Researcher: The target is a SpoVT-AbrB domain-containing protein from Thalassobacillus.

Target sequence: MELEKYRSRQLPKHPVIYMPVKWCRVFGINIGEEVDITCDKRNIFIERANPDSIYNKRYVTEKNAINIPKEIKEELGIEPYQLYSLYIDKKNERFIISLGHLEEPVFN

Starting minibinder: LTDKEYRELKEKLLAKALANGMTQEEAEEFVQDVHMELDLQGYDEYSGFTVEEYDEFLQKAFRVLFKEWKKKKKKKKKKKKKKKKQ

Folding the sequences together gives this model.
Amino acid sequence: MELEKYRSRQLPKHPVIYMPVKWCRVFGINIGEEVDITCDKRNIFIERANPDSIYNKRYVTEKNAINIPKEIKEELGIEPYQLYSLYIDKKNERFIISLGHLEEPVFN
Amino acid sequence: LTDKEYRELKEKLLAKALANGMTQEEAEEFVQDVHMELDLQGYDEYSGFTVEEYDEFLQKAFRVLFKEWKKKKKKKKKKKKKKKKQ
Repeated sequence: MELEKYRSRQLPKHPVIYMPVKWCRVFGINIGEEVDITCDKRNIFIERANPDSIYNKRYVTEKNAINIPKEIKEELGIEPYQLYSLYIDKKNERFIISLGHLEEPVFN
Repeated sequence: LTDKEYRELKEKLLAKALANGMTQEEAEEFVQDVHMELDLQGYDEYSGFTVEEYDEFLQKAFRVLFKEWKKKKKKKKKKKKKKKKQ
């Protein structure tokens, strides 16, 4: 129960990730500052930048949004209008973006 | 759009949301929803629209989404009253 599902939407054609304004404020993520962006096979993780890390960094735009790094778009095969869910990870003070439509039940 | 132009349009929408009875938190979320809706429709800042054209699209989206916001708010109020009865 540590994760709160905040949003389920489609990415726009020019894919950006909008971070909820309330939770940006709670996590200390500010417009014009950098965030660290990492990924695994199906998720993107966004958190306040650690200046000592080697992770991809993007500035928070005036929309409270970040552009998805090309490396991550390629690794995850992100497509225009792709479905995603955004989760609030309060414990780790980060956003988790779950990509894909692979929530199909397996009944064989 | 420049950052300054975007901020001005964002502040204009935020003021409109507050004037229509939203709390600050509600207004911030609503204004972001308006921008997200335009981006999904392909009316984003990368499409070459003037600031005036973009503002027009924002105002139209605001009206449409505000109707939905009012319905959602009314539904929550109705549920809250139902709980208090028993």

Modeller: All structures and outcomes here are computed predictions, not laboratory measurements.

Researcher: What do the binder swaps Glu28→Tyr, in helix 2, and Glu45→Trp, in a loop, do?

Modeller: They are predicted to weaken binding greatly, so the starting design stays as the reference, our running best. The glutamates form salt bridges with target Arg25 and Lys63, respectively, which neutral aromatics cannot make. The variant has no reliable placement on the target.

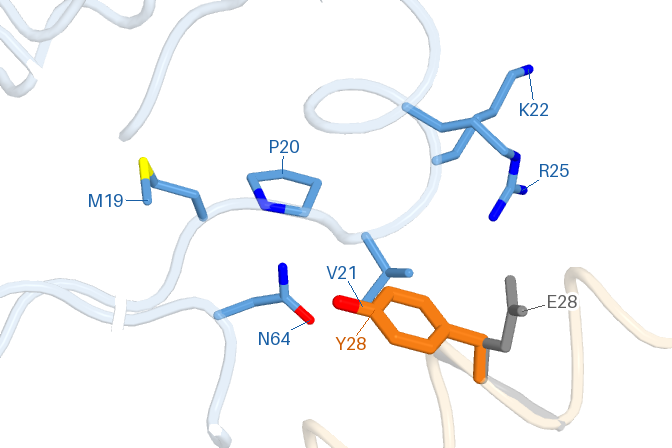
Glu28→Tyr overlaid on the reference pose near target Val21 and Arg25, with the old side chain gray, the new one orange and target residues blue. Only one of the repeated predictions is pictured each time, with dashes for its possible hydrogen bonds; some don't hold up in repeat predictions, and the text doesn't count them.

Researcher: What about His35→Phe and Met36→Tyr, both in helix 2?

Modeller: The modelled interaction gets stronger, and this becomes the reference. His35 only grazes target Tyr18, whereas Phe35 rests against target Tyr18 and Lys63. Tyr36 keeps methionine's packing with target Arg9 and Tyr18, trades Arg7 for Pro12, and hydrogen-bonds to the Gln10 backbone. Binder Asp33 gains a salt bridge to target Arg9, while binder Gln32 loses its hydrogen bond to target Arg7. The rings probably cover this patch better, though neither can be credited alone.

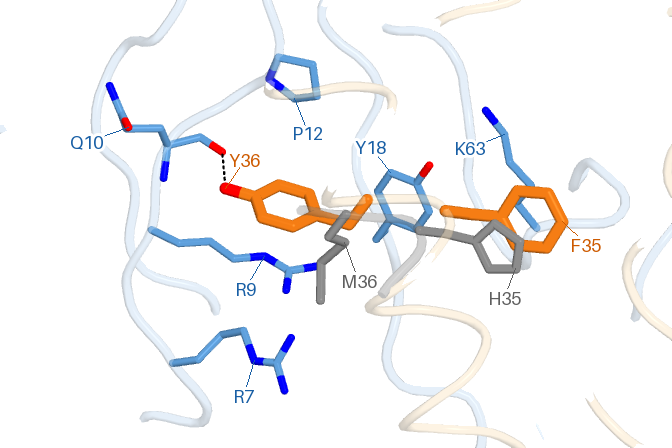
His35→Phe and Met36→Tyr with target Arg9, Gln10, Pro12, Tyr18 and Lys63.

Researcher: And Asp39→Asn in helix 2, with Asp44→Asn in the loop?

Modeller: That is predicted to destabilize the complex, so both aspartates stay. Asn39 still touches target Pro12 and hydrogen-bonds to Tyr18, but loses the Tyr18 packing and the Lys63 salt bridge. Asn44 loses a hydrogen bond to target His14. Since shape changes little, the missing charges are a likely cause.

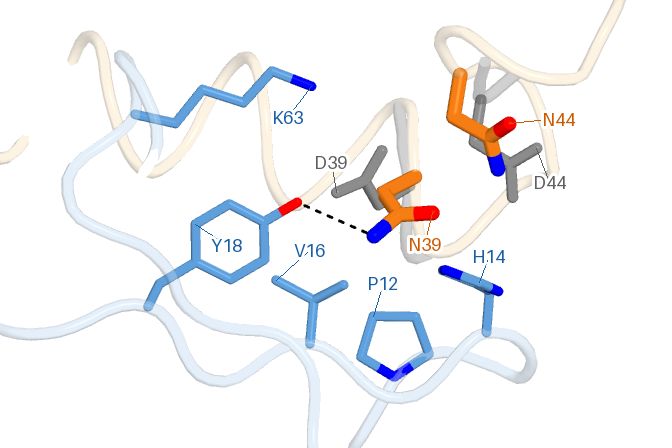
Asp39→Asn and Asp44→Asn with target Pro12, His14, Tyr18 and Lys63.

Researcher: How do Glu25→Gln and Asp39→Phe fare in helix 2?

Modeller: The modelled interaction gets much weaker, with no dependable binding position. Glu25 hardly reaches target Lys22, so suspicion falls more on Phe39, which can reproduce neither aspartate's hydrogen bond to target Tyr18 nor its salt bridge to Lys63.

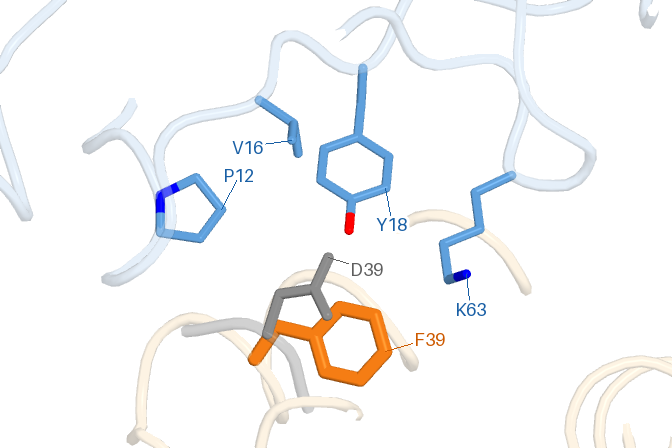
Asp39→Phe with target Pro12, Val16, Tyr18 and Lys63.

Researcher: The next round pairs Glu28→Arg with Asp39→Glu.

Modeller: It is predicted to destabilize the complex severely, leaving the new contacts uncertain. Arg28 may repel target Arg25, the glutamate's partner. Glu39 keeps its charge, but may be too long for the site by target Tyr18 and Lys63.

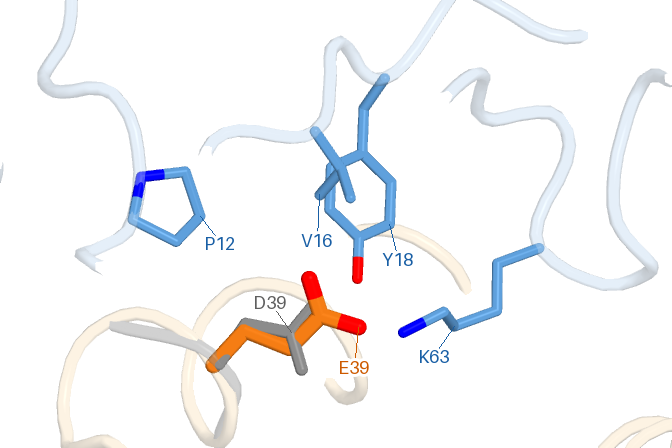
Asp39→Glu overlaid on the reference pose near target Pro12, Tyr18 and Lys63.

Researcher: What of Gln32→Phe in helix 2 and Tyr46→Glu in the loop?

Modeller: They are predicted to weaken binding sharply, and no clear arrangement emerges. Gln32 lies against target Tyr18 and hydrogen-bonds to the backbone of Met19 and Lys63, bonds that phenylalanine's ring cannot make. Glu46 also removes a ring that leans on target His14.

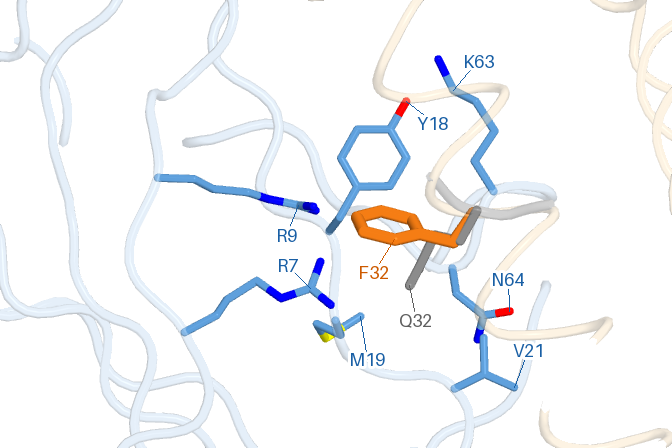
Gln32→Phe overlaid on the reference pose near target Tyr18, Met19 and Lys63.

Researcher: And Gln32→Trp with Tyr36→Asn?

Modeller: The modelled interaction gets far weaker, without a trustworthy pose. Both original residues hydrogen-bond to the target backbone. Tryptophan is probably too bulky for glutamine's place, and asparagine too short to span target Arg9, Pro12 and Tyr18.

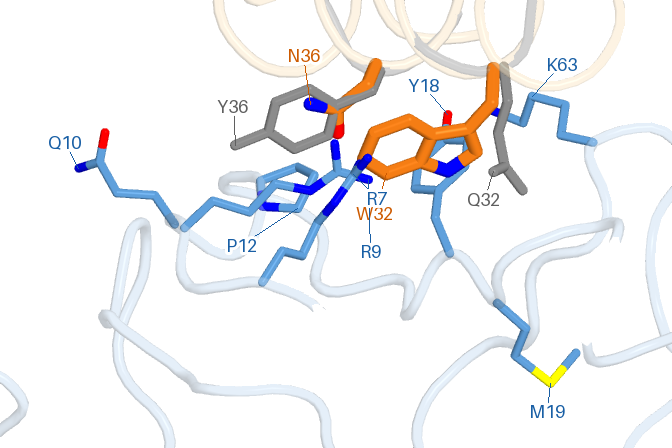
Gln32→Trp and Tyr36→Asn overlaid on the reference pose near target Arg9, Gln10, Tyr18 and Met19.

Researcher: What happens with Glu25→Tyr and Gln32→Ile?

Modeller: They are predicted to destabilize the complex greatly, and the binder cannot be placed with confidence. Glu25 is marginal in the reference, while isoleucine lacks the amide that bonds to target Met19 and Lys63. All three replacements of Gln32 suggest that this amide matters, although each comes with another swap.

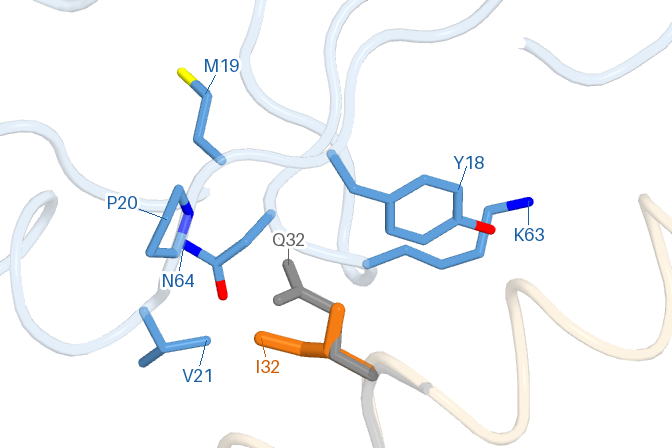
Gln32→Ile overlaid on the reference pose near target Tyr18, Met19 and Lys63.

Researcher: How about Glu28→Asp and Asp33→Glu, along helix 2?

Modeller: Predicted binding is essentially unchanged, and the reference stays. Asp28 retains the contact with target Val21 and the salt bridge to Arg25, and Glu33 still pairs with target Arg9. Binder Gln32 also picks up target Val21. These two acidic sites seem to tolerate a change in length.

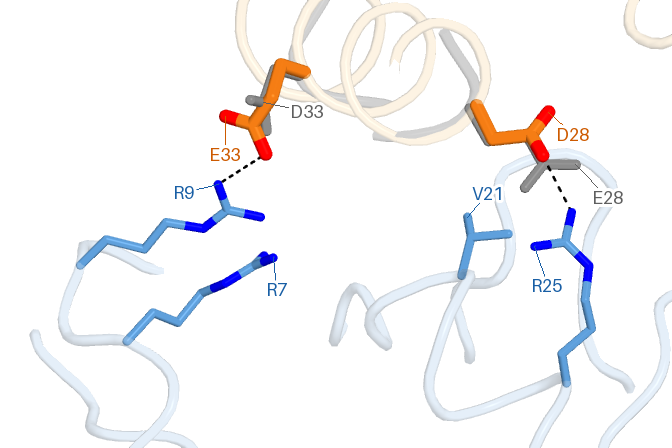
Glu28→Asp and Asp33→Glu with target Arg7, Arg9, Val21 and Arg25.

Researcher: Next come Phe35→Met and Asp44→Tyr.

Modeller: These are predicted to weaken binding greatly. Met35 loses the ring's hold on target Tyr18 and Lys63, and Tyr44 exchanges the hydrogen bond to target His14 for packing against Lys63. Binder Glu25 settles against target Lys22, but binder Arg7 loses its packing with target Glu62, and binder Lys10 and Glu45 lose salt bridges to target Glu62 and Lys63. That suggests a wider disturbance.

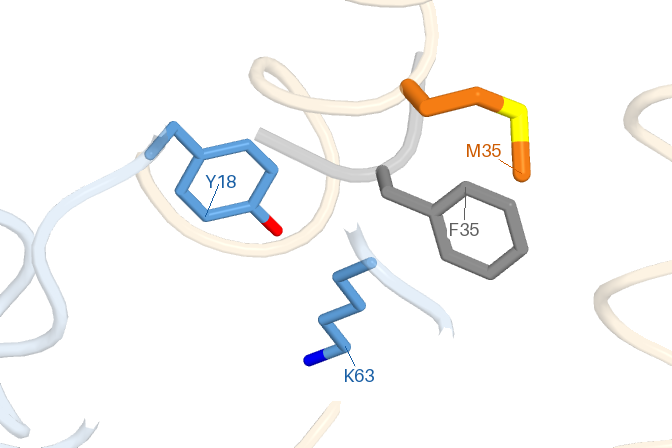
Phe35→Met with target Tyr18 and Lys63.

Researcher: What do Glu28→Lys, Asp33→Asn and Phe35→Leu do together?

Modeller: The modelled interaction gets much weaker, and its geometry is unresolved. The acids facing target Arg25 and Arg9 both disappear, and leucine may cover target Tyr18 less well than a ring. Their shares cannot be separated.

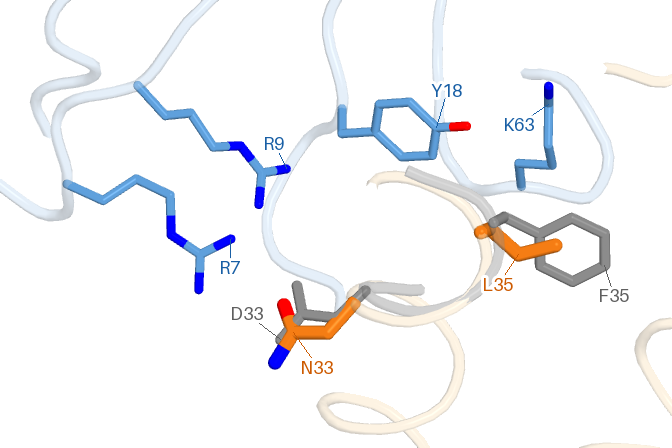
Phe35→Leu and Asp33→Asn overlaid on the reference pose near target Arg9, Tyr18 and Lys63.

Researcher: And Glu5→Asp in helix 1, with Leu40→Met in helix 2?

Modeller: The pair is predicted to stabilize the complex, and both enter the reference. Met40 keeps leucine's contacts with target Gln10 and Tyr81 and adds Pro12, while binder Gln32 gains target Val21. Position 5 has no lasting contact either way, so methionine's flexible reach is the likelier explanation, though it is not isolated.

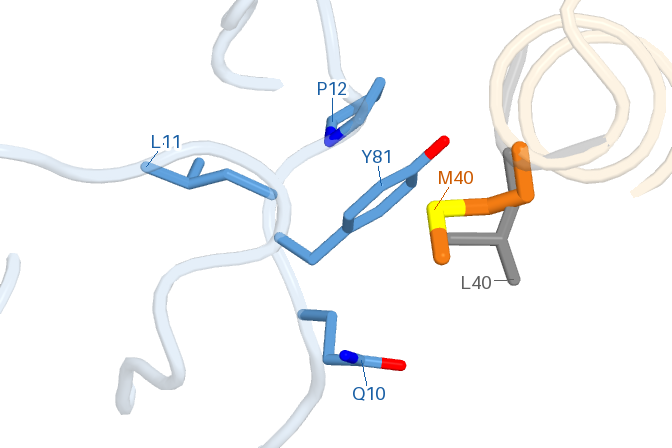
Leu40→Met with target Gln10, Leu11, Pro12 and Tyr81.

Researcher: What about Tyr36→Gln and Tyr46→Arg?

Modeller: They are predicted to weaken binding. Gln36 still meets target Arg9 and Tyr18 and adds a hydrogen bond to Arg9, but loses Pro12 and the Gln10 backbone bond. Arg46 keeps contact with target His14, while binder Gln32 loses target Val21. Thinner packing may explain the result.

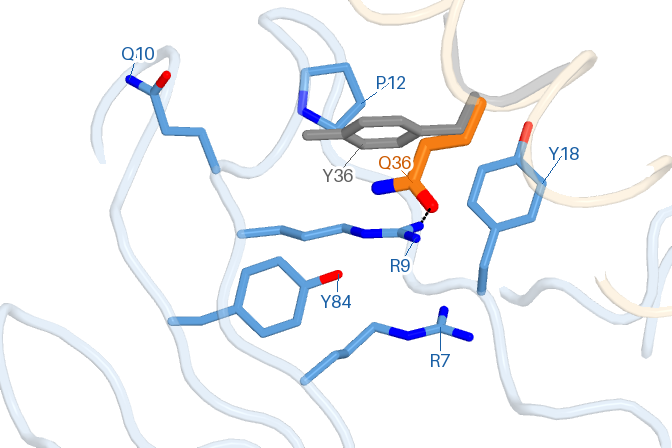
Tyr36→Gln with target Arg9, Gln10, Pro12 and Tyr18.

Researcher: This round has Glu28→Ile and Asp33→Met.

Modeller: It is predicted to destabilize the complex severely, with no convincing docked position. Hydrophobic side chains cannot replace the salt bridges to target Arg25 and Arg9. Since exchanging one acid for another at these same positions is tolerated, charge appears important at one or both.

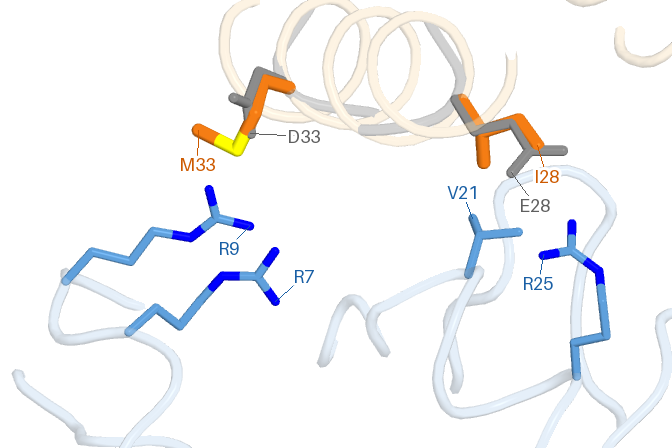
Glu28→Ile and Asp33→Met overlaid on the reference pose near target Arg9, Val21 and Arg25.

Researcher: How about Phe49→Leu in the loop, with Lys84→Gly and Lys85→Asn in helix 3?

Modeller: They are predicted to strengthen binding, and all three join the reference. None of these positions touches the target consistently before or after, so the contacts do not explain the gain.

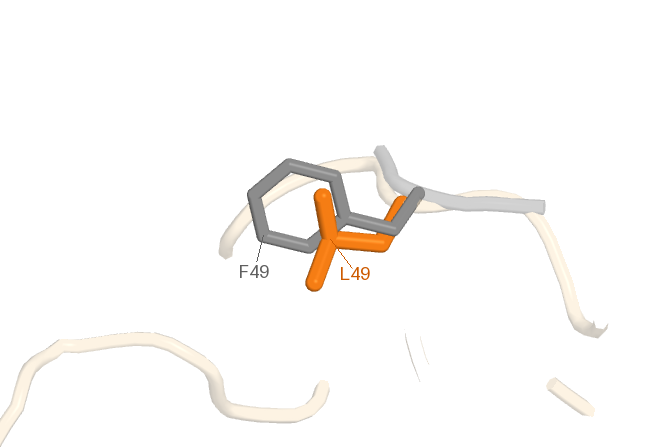
Phe49→Leu, with no target residue near enough to draw.

Researcher: And Glu29→Val, Asp33→Val and Asp39→Ile, all in helix 2?

Modeller: The modelled interaction gets far weaker, and the binder's placement is uncertain. In the reference, Glu29 hydrogen-bonds to target Tyr6, Asp33 pairs with target Arg9, and Asp39 engages target Tyr18 and Lys63. Valine and isoleucine offer none of those polar bonds, and their branching near the backbone may also strain the helix.

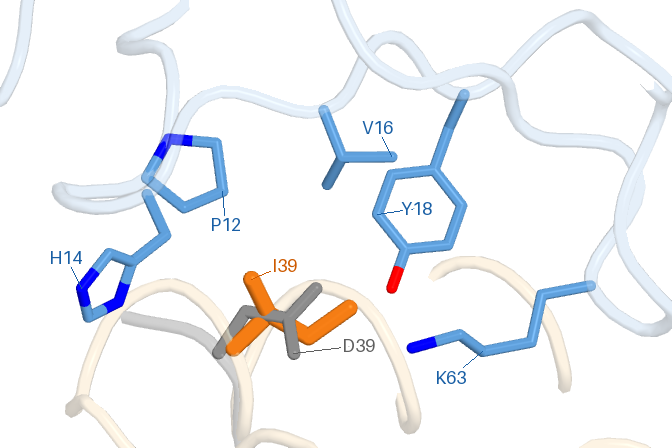
Asp39→Ile overlaid on the reference pose near target Pro12, Tyr18 and Lys63.

Researcher: What does Tyr36→Gln do alongside Tyr46→Asp?

Modeller: That pair is predicted to destabilize the complex. Here Gln36 keeps target Arg9, Tyr18 and the Gln10 backbone bond, but again loses Pro12, and Asp46 only brushes target His14. Binder Glu29 gains packing with target Tyr6 and a salt bridge to target Arg7, while binder Asp39 loses its bridge to target Lys63. Both Gln36 rounds suggest that the ring's reach to Pro12 is useful.

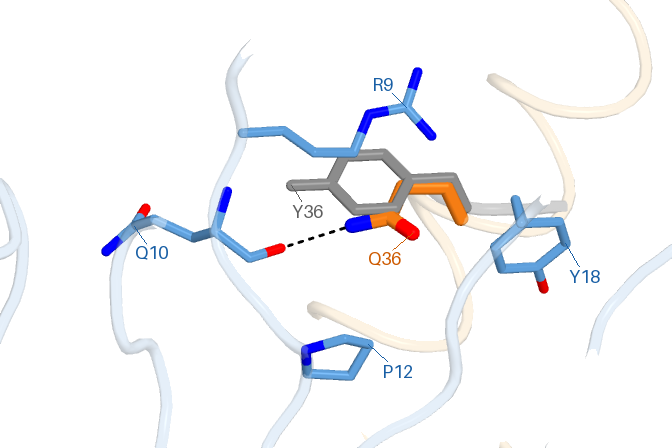
Tyr36→Gln with target Arg9, Gln10, Pro12 and Tyr18.

Researcher: Which design is best overall?

Modeller: The one carrying Glu5→Asp, His35→Phe, Met36→Tyr, Leu40→Met, Phe49→Leu, Lys84→Gly and Lys85→Asn. Together these are predicted to strengthen binding greatly over the start, with a confidently modelled interface.

Final sequence: LTDKDYRELKEKLLAKALANGMTQEEAEEFVQDVFYELDMQGYDEYSGLTVEEYDEFLQKAFRVLFKEWKKKKKKKKKKKKKKGNQ

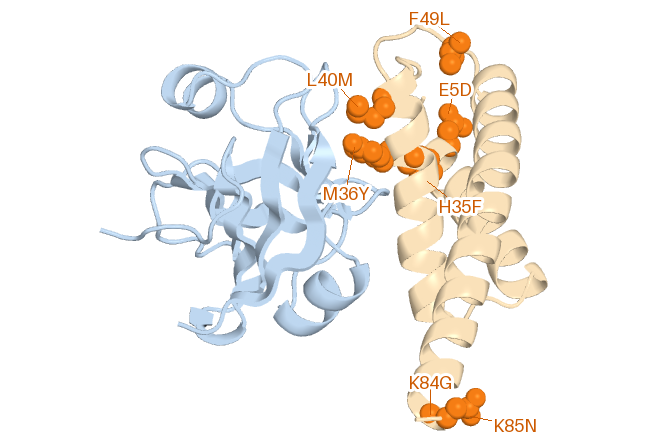
The whole final complex, with the target pale blue, the binder pale orange and side chains that differ from the start as orange spheres.

Researcher: So what does this target want from a binder?

Modeller: The predictions favor an interface carried by helix 2, with acids around a packed centre. They favor either acid at binder positions 28 and 33, facing target Arg25 and Arg9, and aspartate at 39, facing target Tyr18 and Lys63. In the centre they favor glutamine at 32 for backbone hydrogen bonds, phenylalanine at 35 and tyrosine at 36 around target Tyr18, and methionine at 40 reaching target Pro12. At the edges, binder Tyr6, Arg7 and Lys10 meet target Glu62, while binder Asp44 and Tyr46 meet target His14.

They disfavor neutralizing or reversing those acids, putting a hydrophobic residue at 32, and replacing the rings at 35 and 36 with smaller side chains. Because every round combines swaps, each preference for a single position remains an inference.